Engineer: An aspartate sits among methionine, leucine and tyrosine side chains on a helical face of this target, a RinA-family phage transcriptional regulator from Lactobacillales.

The target sequence is: MADNIDHLLTDYFTGKLDVDIKMRKLELSYHSNDDENIGGGRMQNNVVRGAEITMQKLDDDYMLMRLTYIKEVIGMMFDTQTETVQKIIQERYGRKKSWLAVSMIVHIDERSARERRDEFKALIKSPLEAV

The starting minibinder, 85 residues long, is: MERELRLLSRQIDAAAKEPDPPIAILAIRFLMKHAEYLKRRAEVLIRRTGGESRREAIRARREAIASGRRLRVLLREAQRRLAAQ

The two are predicted to dock like this:
């Protein structure tokens, strides 16, 4: 049964996380442009609308920061791994290979490949539980 | 906001235990932004609500500020650990 860390790794290595980050940046660009029209000296009940827009902008900024943090943690820790472990992770999560296929690609038995994957998951578990 | 602040507190505890200083610093800096987000969200609610909702937002703001102060201490500690390497 896949856990949350497995889902984050899949998102990272398939490229979905990068797409989600780009989409959030585009959404924030639209909200910023809308806010320019609300500000200034044309005040009626704009305080209520301004508060709603401010809350939405805060929430969107936070979501982008969260996705960026996840990417930074995975990238930093992945880059510290040996080429063999990097290949195991990339084939397992980015190309969704079976453990048999991974073992054949890296020339390591299935059990040992899973153990190295589990060590990597343990390494990133603590900082990713922060989100 | 009470649930979000309880989560933040658990995240801070986890970051305080992180043995690798670069990872701890990264996590702590993210959590400082999380605390600032919760503080600002609470400030909006203080302006927009009354009664119990407003009192909850005031408590939430206070907790977010306290979390920020704790995180600044943890950041300095993690930075010292990094410099000792």
């Amino acid at each position: 049964m896949a856990d949350n860390i497995d889902h984050l790794l899949t998102d990272y290595f398939t490229g979905k996380l990068d797409v989600d980050i780009k989409m959030r940046k585009l959404e924030l660009s639209y909200h910023s442009n809308d806010d320019e029209n609300i500000g200034g000296g044309r005040m009626q009940n704009n305080v209520v609308r301004g508060a709603e827009i401010t809350m939405q902008k805060l929430d969107d900024d936070y979501m982008l920061m969260r996705l960026t943090y996840i990417k930074e943690v995975i990238g930093m820790m992945f880059d510290t791994q040996t080429e063999t472990v990097q290949k195991i992770i990339q084939e397992r999560y980015g190309r969704k290979k079976s453990w048999l296929a991974v073992s054949m690609i890296v020339h390591i038995d299935e059990r040992s490949a899973r153990e190295r994957r589990d060590e990597f998951k343990a390494l990133i578990k603590s900082p990713l539980e922060a989100v | 906001m009470e649930r979000e602040l309880r989560l933040l507190s658990r995240q801070i505890d986890a970051a305080a235990k992180e043995p690798d200083p670069p990872i701890a610093i990264l996590a702590i800096r993210f959590l400082m932004k999380h605390a600032e987000y919760l503080k600002r969200r609470a400030e909006v609610l203080i302006r927009r609500t009354g009664g119990e909702s407003r009192r909850e937002a005031i408590r939430a703001r206070r907790e977010a500020i306290a979390s920020g102060r704790r995180l600044r201490v943890l950041l300095r500690e993690a930075q010292r650990r990094l410099a000792a390497q």

How do the two meet?

Analyst: The structures, and every verdict on whether an edit strengthens, weakens or maintains binding, come from computation rather than measurement. The binder's second helix lies along the target's helices, from target Val47 at one end to Met77 at the other, passing that aspartate, Asp59. Its first helix reaches Ala130, near the target's C-terminus. Each step is made on the running best, initially the starting design.

Engineer: What happens with Tyr37→Glu and Arg41→Lys together?

Analyst: The pair comes out far behind in the prediction. Both sit on the second helix. Binder Tyr37 rests against target Leu58, Asp59 and Tyr62 and hydrogen-bonds to Asp59, while binder Arg41 touches target Met55 and forms a salt bridge with Asp59. The variant has no reliable placement. A carboxylate beside the aspartate may be repelled, but neither edit can be blamed alone.

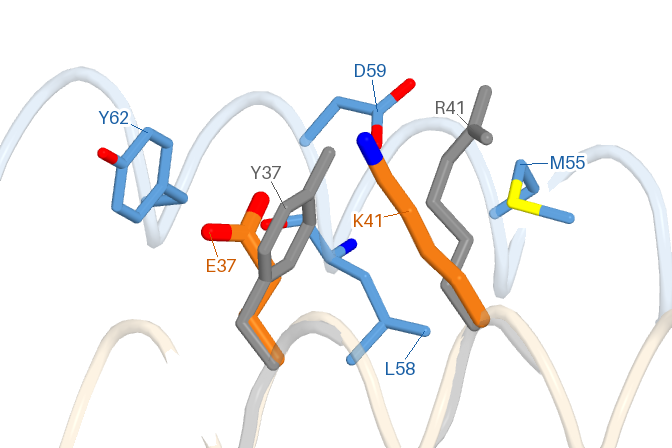
Tyr37→Glu and Arg41→Lys are laid onto the earlier design's pose, with old side chains gray, new ones orange, and target Met55, Leu58, Asp59 and Tyr62 blue. Dashes in these pictures mark polar contacts in a single prediction; the description keeps to bonds found in a majority of the models.

Engineer: And Lys33→Asn with Arg48→Tyr?

Analyst: That step comes out about level, so neither edit is kept. Binder position 33 still touches target Met65. At binder position 48, farther along the same helix, tyrosine lies against target Val47 and Ala51 but lacks arginine's hydrogen bond to the Val47 backbone, suggesting that bond is dispensable.

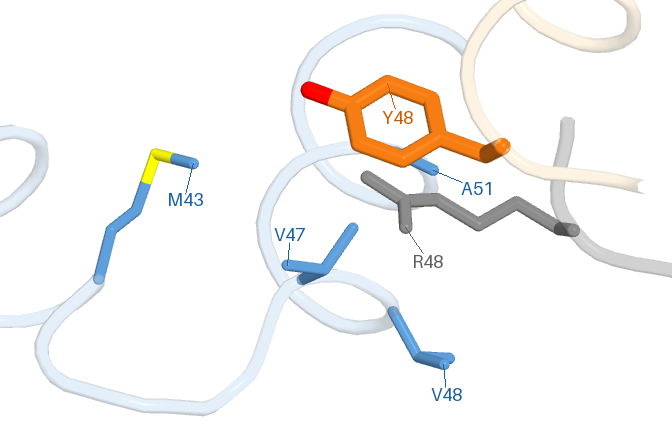
Arg48→Tyr is shown with target Met43, Val47, Val48 and Ala51.

Engineer: How does Tyr37→Trp fare?

Analyst: It falls far behind in the prediction. No dependable bound arrangement emerges, so there are no new contacts to read. Aromatic character is evidently not enough: the larger indole may be unable to fit by target Leu58 and Tyr62 while offering Asp59 a hydrogen bond.

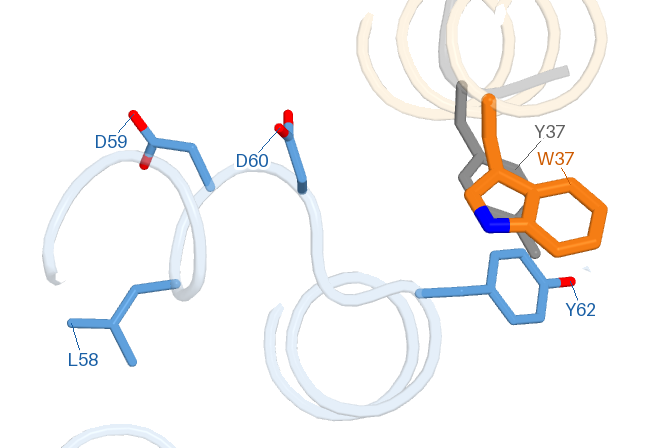
Tyr37→Trp is shown with target Leu58, Asp59, Asp60 and Tyr62.

Engineer: What about Phe30→Trp?

Analyst: The prediction puts it behind the running best. Binder Phe30, on the second helix, nestles among target Tyr62, Arg66, Tyr69 and Val131. Tryptophan keeps those neighbours, adds Met65 and Ala130, and hydrogen-bonds to the Ala130 backbone. These added contacts don't explain the setback, though the larger ring may strain the fit.

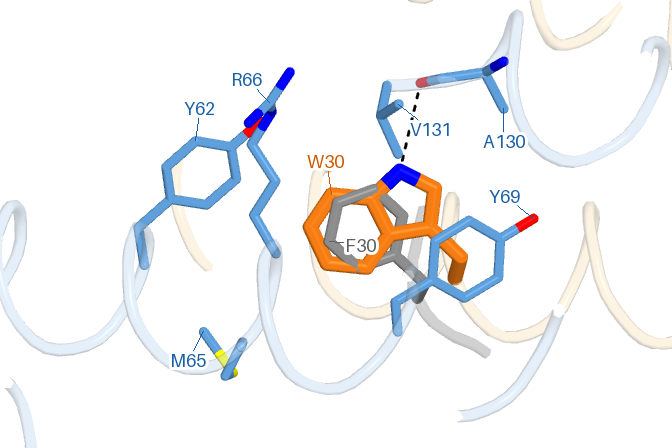
Phe30→Trp appears among target Tyr62, Met65, Arg66, Tyr69, Ala130 and Val131.

Engineer: What comes of Gln11→Leu plus Tyr37→Met?

Analyst: Together they come out far behind, with no trustworthy predicted pose. Binder Gln11, on the first helix, touches target Ala130 and hydrogen-bonds to its backbone. Leucine's side chain cannot make that bond, nor can methionine donate one to target Asp59. Either loss could contribute, and this step doesn't separate them.

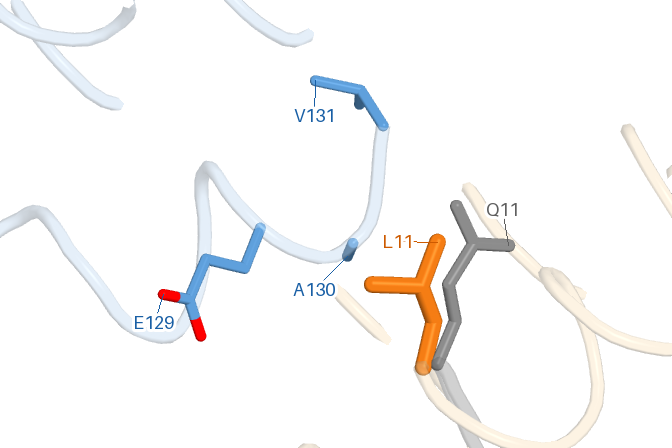
Gln11→Leu is laid onto the earlier design's pose beside target Glu129, Ala130 and Val131.

Engineer: Where does His34→Tyr land?

Analyst: Roughly even with the running best, so histidine stays. Either ring at this second-helix position leans on target Tyr62, and the larger one finds no new partner.

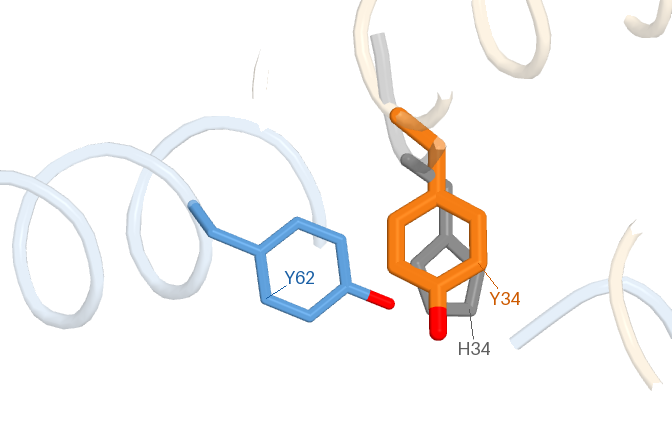
His34→Tyr is shown beside target Tyr62.

Engineer: And Tyr37→Gly?

Analyst: In the prediction it comes out far behind, and the binder cannot be placed with confidence. Glycine leaves no side chain to cover target Leu58 and Tyr62 or bond to Asp59. It also tends to destabilize helices, which may add to the cost.

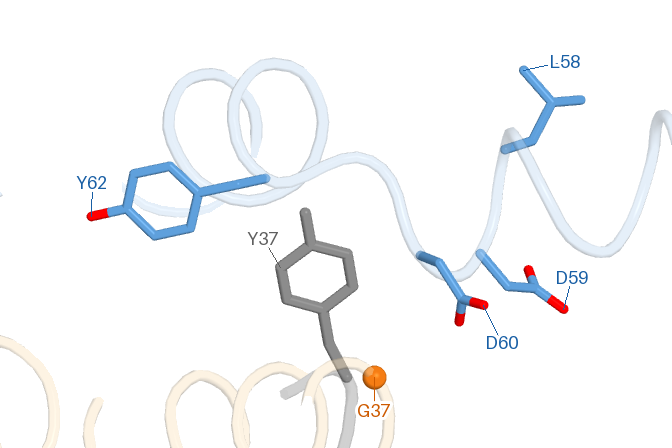
Tyr37→Gly is shown with target Leu58, Asp59, Asp60 and Tyr62.

Engineer: What does Ala27→Thr do?

Analyst: It comes out ahead in the prediction and becomes the running best. Binder Ala27, on the second helix, only grazes target Tyr69, whereas threonine hydrogen-bonds to it. The likely benefit is a polar partner for that tyrosine with little added bulk.

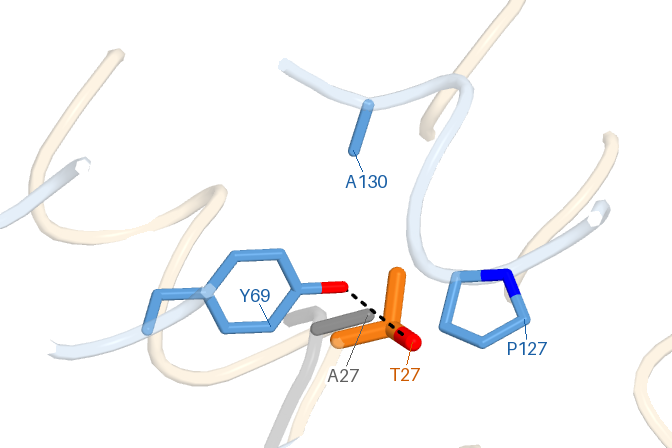
Ala27→Thr appears with target Tyr69, Pro127 and Ala130.

Engineer: With binder Thr27 in place, how does His34→Tyr compare?

Analyst: Again it comes out about level and is not carried forward. In this background binder His34 both touches target Tyr62 and hydrogen-bonds to it. Tyrosine keeps only the packing, and binder Phe30 loses touch with target Arg66. Neither loss appears to matter much.

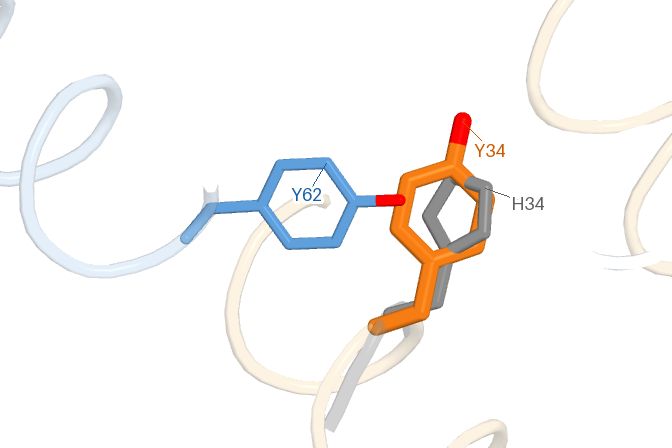
His34→Tyr is drawn with target Tyr62.

Engineer: How about Tyr37→Val with Arg48→Tyr?

Analyst: That variant lands far behind in the prediction. Valine merely brushes target Leu58, Tyr62 and Met65, and the bond to Asp59 is gone. Binder Tyr48 adds target Val47 to the existing Ala51 contact. Elsewhere, binder Gln11 and His34 lose hydrogen bonds to the target's Glu129 backbone and Tyr62, respectively, and binder Phe30 trades target Ala130 for Met65. Since Arg48→Tyr appears in an earlier level pair, valine is the likelier cause, though it isn't isolated.

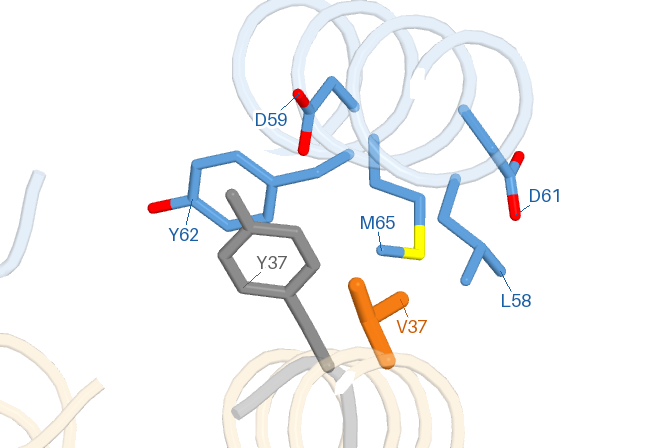
Tyr37→Val is shown with target Leu58, Asp59, Asp61, Tyr62 and Met65.

Engineer: What is the result for Gln11→Ser?

Analyst: Serine comes out ahead and joins Thr27 in the running best. Binder Gln11 hydrogen-bonds to the backbone of target Glu129 and Ala130, while serine simply sits against Ala130. The contacts don't account for the predicted gain, although a short side chain may cost less to immobilize than a long, flexible one.

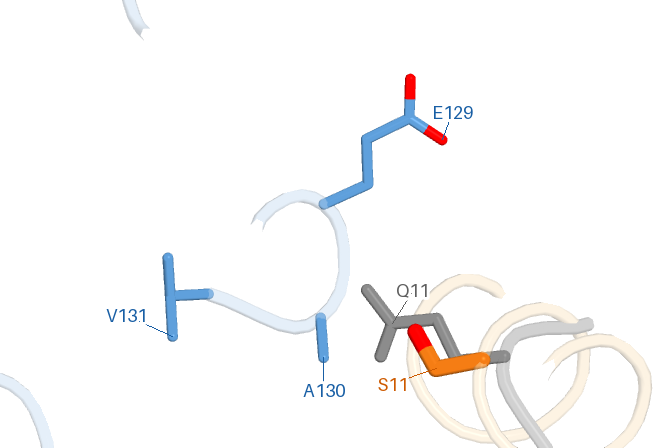
Gln11→Ser appears beside target Glu129, Ala130 and Val131.

Engineer: And Asp20→His together with Arg48→Val?

Analyst: The prediction puts the pair ahead, and both edits are carried forward. Binder Asp20, in a loop, has no steady target contact, while histidine lightly touches target Met77 and Thr80. Binder Val48 meets target Ala51, as arginine does. New packing also appears between binder Ile23, Thr27 and Val44 and target Met76, Tyr69 and Thr54, respectively. The helix may seat more closely, but neither edit earns the credit alone.

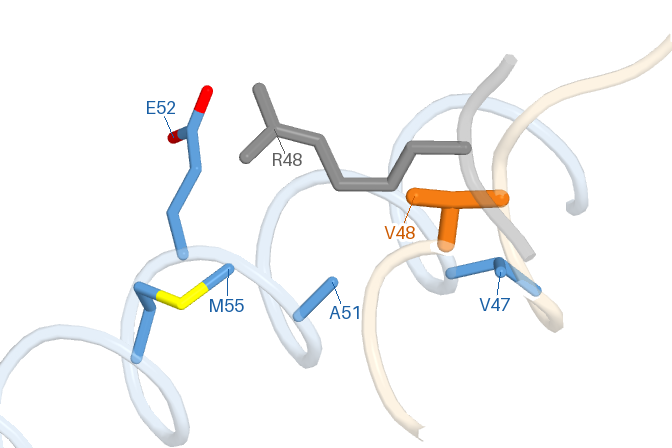
Arg48→Val is shown with target Val47, Ala51, Glu52 and Met55.

Engineer: How does Phe30→Asn turn out?

Analyst: It comes out behind in the prediction. Asparagine retains target Tyr69 but gives up Tyr62, Arg66 and Val131, and binder Thr27 stops packing against Tyr69. Binder Ser11 gains a hydrogen bond to the backbone of target Val131, and binder Leu31 reaches target Ala130 and Val131. Those gains apparently cannot replace a phenyl ring in this largely hydrophobic spot.

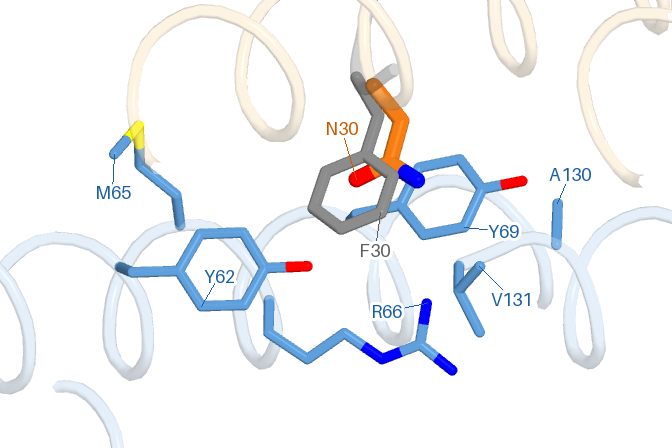
Phe30→Asn appears among target Tyr62, Met65, Arg66, Tyr69, Ala130 and Val131.

Engineer: What about Leu26→Arg?

Analyst: The two come out roughly tied, so leucine remains. Binder Leu26, early in the second helix, lies against target Tyr69, Glu72 and Val73. Arginine touches Tyr69 and Met76 and forms a salt bridge with Glu72. The charge pair may just offset the lost packing and the cost of shedding water.

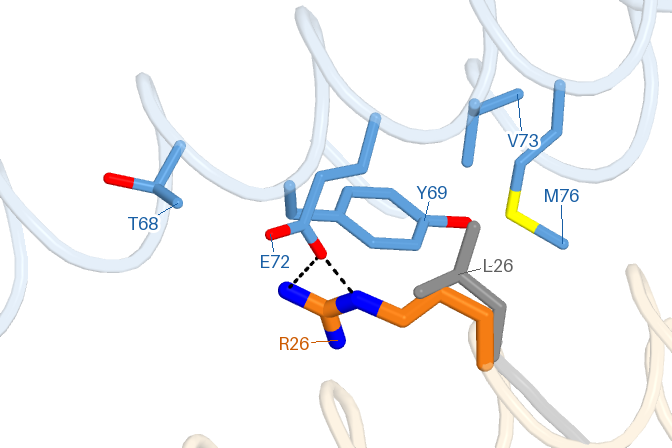
Leu26→Arg is shown with target Thr68, Tyr69, Glu72, Val73 and Met76.

Engineer: Where does Tyr37→His land?

Analyst: About level in the prediction, and tyrosine is retained. Histidine preserves the packing with target Leu58, Asp59 and Tyr62 and the hydrogen bond to Asp59, and adds one to the Leu58 backbone. This suggests the position needs a single flat ring that can donate a hydrogen bond. Glutamate, methionine, glycine and valine offer neither feature, and tryptophan is presumably too large.

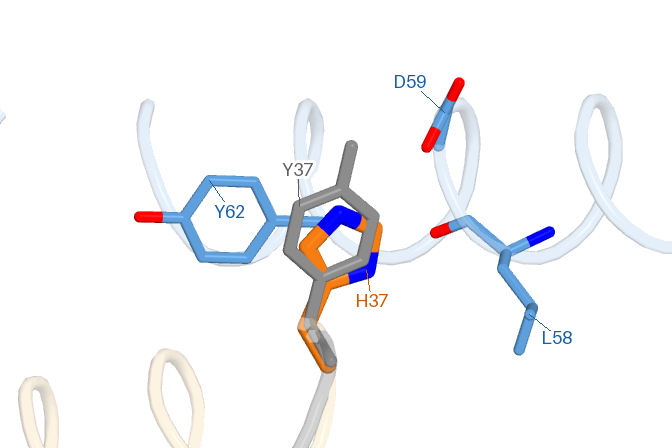
Tyr37→His is drawn with target Leu58, Asp59 and Tyr62.

Engineer: What does Ile23→Leu do?

Analyst: This edit comes out ahead in the prediction and enters the running best. Near the start of the second helix, binder Ile23 contacts target Met76, Met77 and Pro127. Leucine holds those and also reaches Val73. With the same volume but different branching, it probably matches this greasy patch better, and it generally suits helices too.

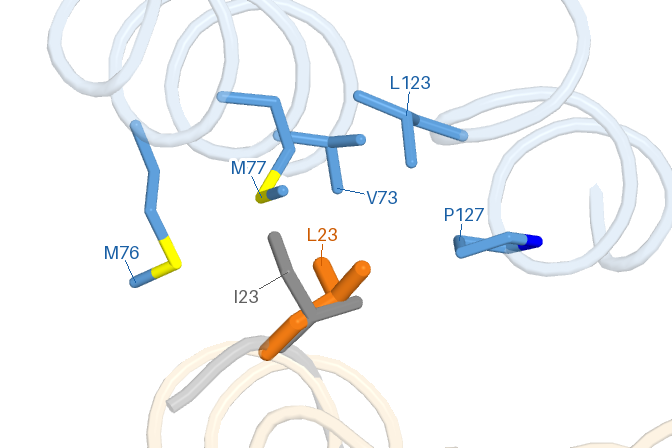
Ile23→Leu appears with target Val73, Met76, Met77, Leu123 and Pro127.

Engineer: And Arg41→Ile?

Analyst: It comes out about even, leaving arginine in place. Isoleucine loses the salt bridge to target Asp59, keeps Met55 and picks up Leu58. Hydrophobic packing seems able to stand in for the charge pair here.

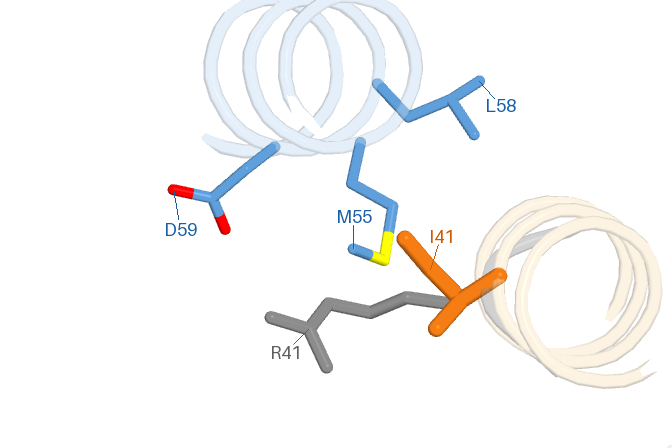
Arg41→Ile is shown with target Met55, Leu58 and Asp59.

Engineer: Which design is best overall?

Analyst: The one carrying Gln11→Ser, Asp20→His, Ile23→Leu, Ala27→Thr and Arg48→Val. It comes out far ahead of the start in the prediction, with a confidently modelled interface.

Its sequence is: MERELRLLSRSIDAAAKEPHPPLAILTIRFLMKHAEYLKRRAEVLIRVTGGESRREAIRARREAIASGRRLRVLLREAQRRLAAQ

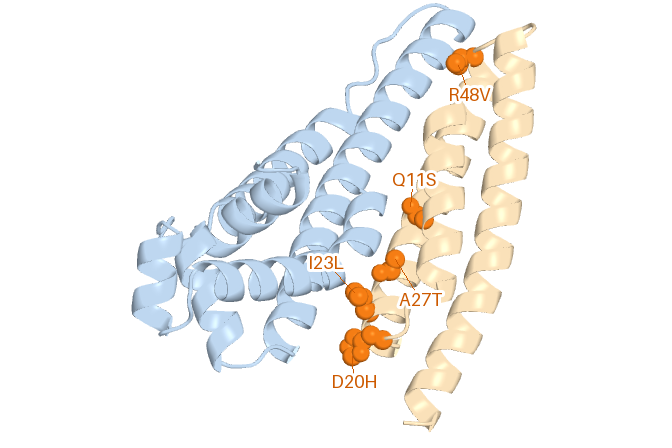
The whole final complex shows the target in pale blue and the binder in pale orange, with side chains that differ from the start as orange spheres.

Engineer: So what does this target want from a binder?

Analyst: The predictions favor a helix anchored by rings at binder positions 37 and 30. At 37 they favor tyrosine or histidine, lying against target Leu58 and Tyr62 and hydrogen-bonding to Asp59. At 30 they favor phenylalanine, set among target Tyr62, Arg66, Tyr69 and Val131. Around those anchors they prefer binder Leu23 on the patch by target Val73 and Met76, binder Thr27 as a partner for target Tyr69, and a small Ser11 beside target Ala130. Binder His20 and Val48 are supported only as a pair.

Binder positions 26, 33, 34 and 41 tolerate the alternatives tried, and the salt bridges at 26 and 41 show no predicted advantage over hydrophobic packing. The things to avoid, by these predictions, are tryptophan at either anchor, a small polar side chain at 30, and losing the hydrogen-bonding ring at 37.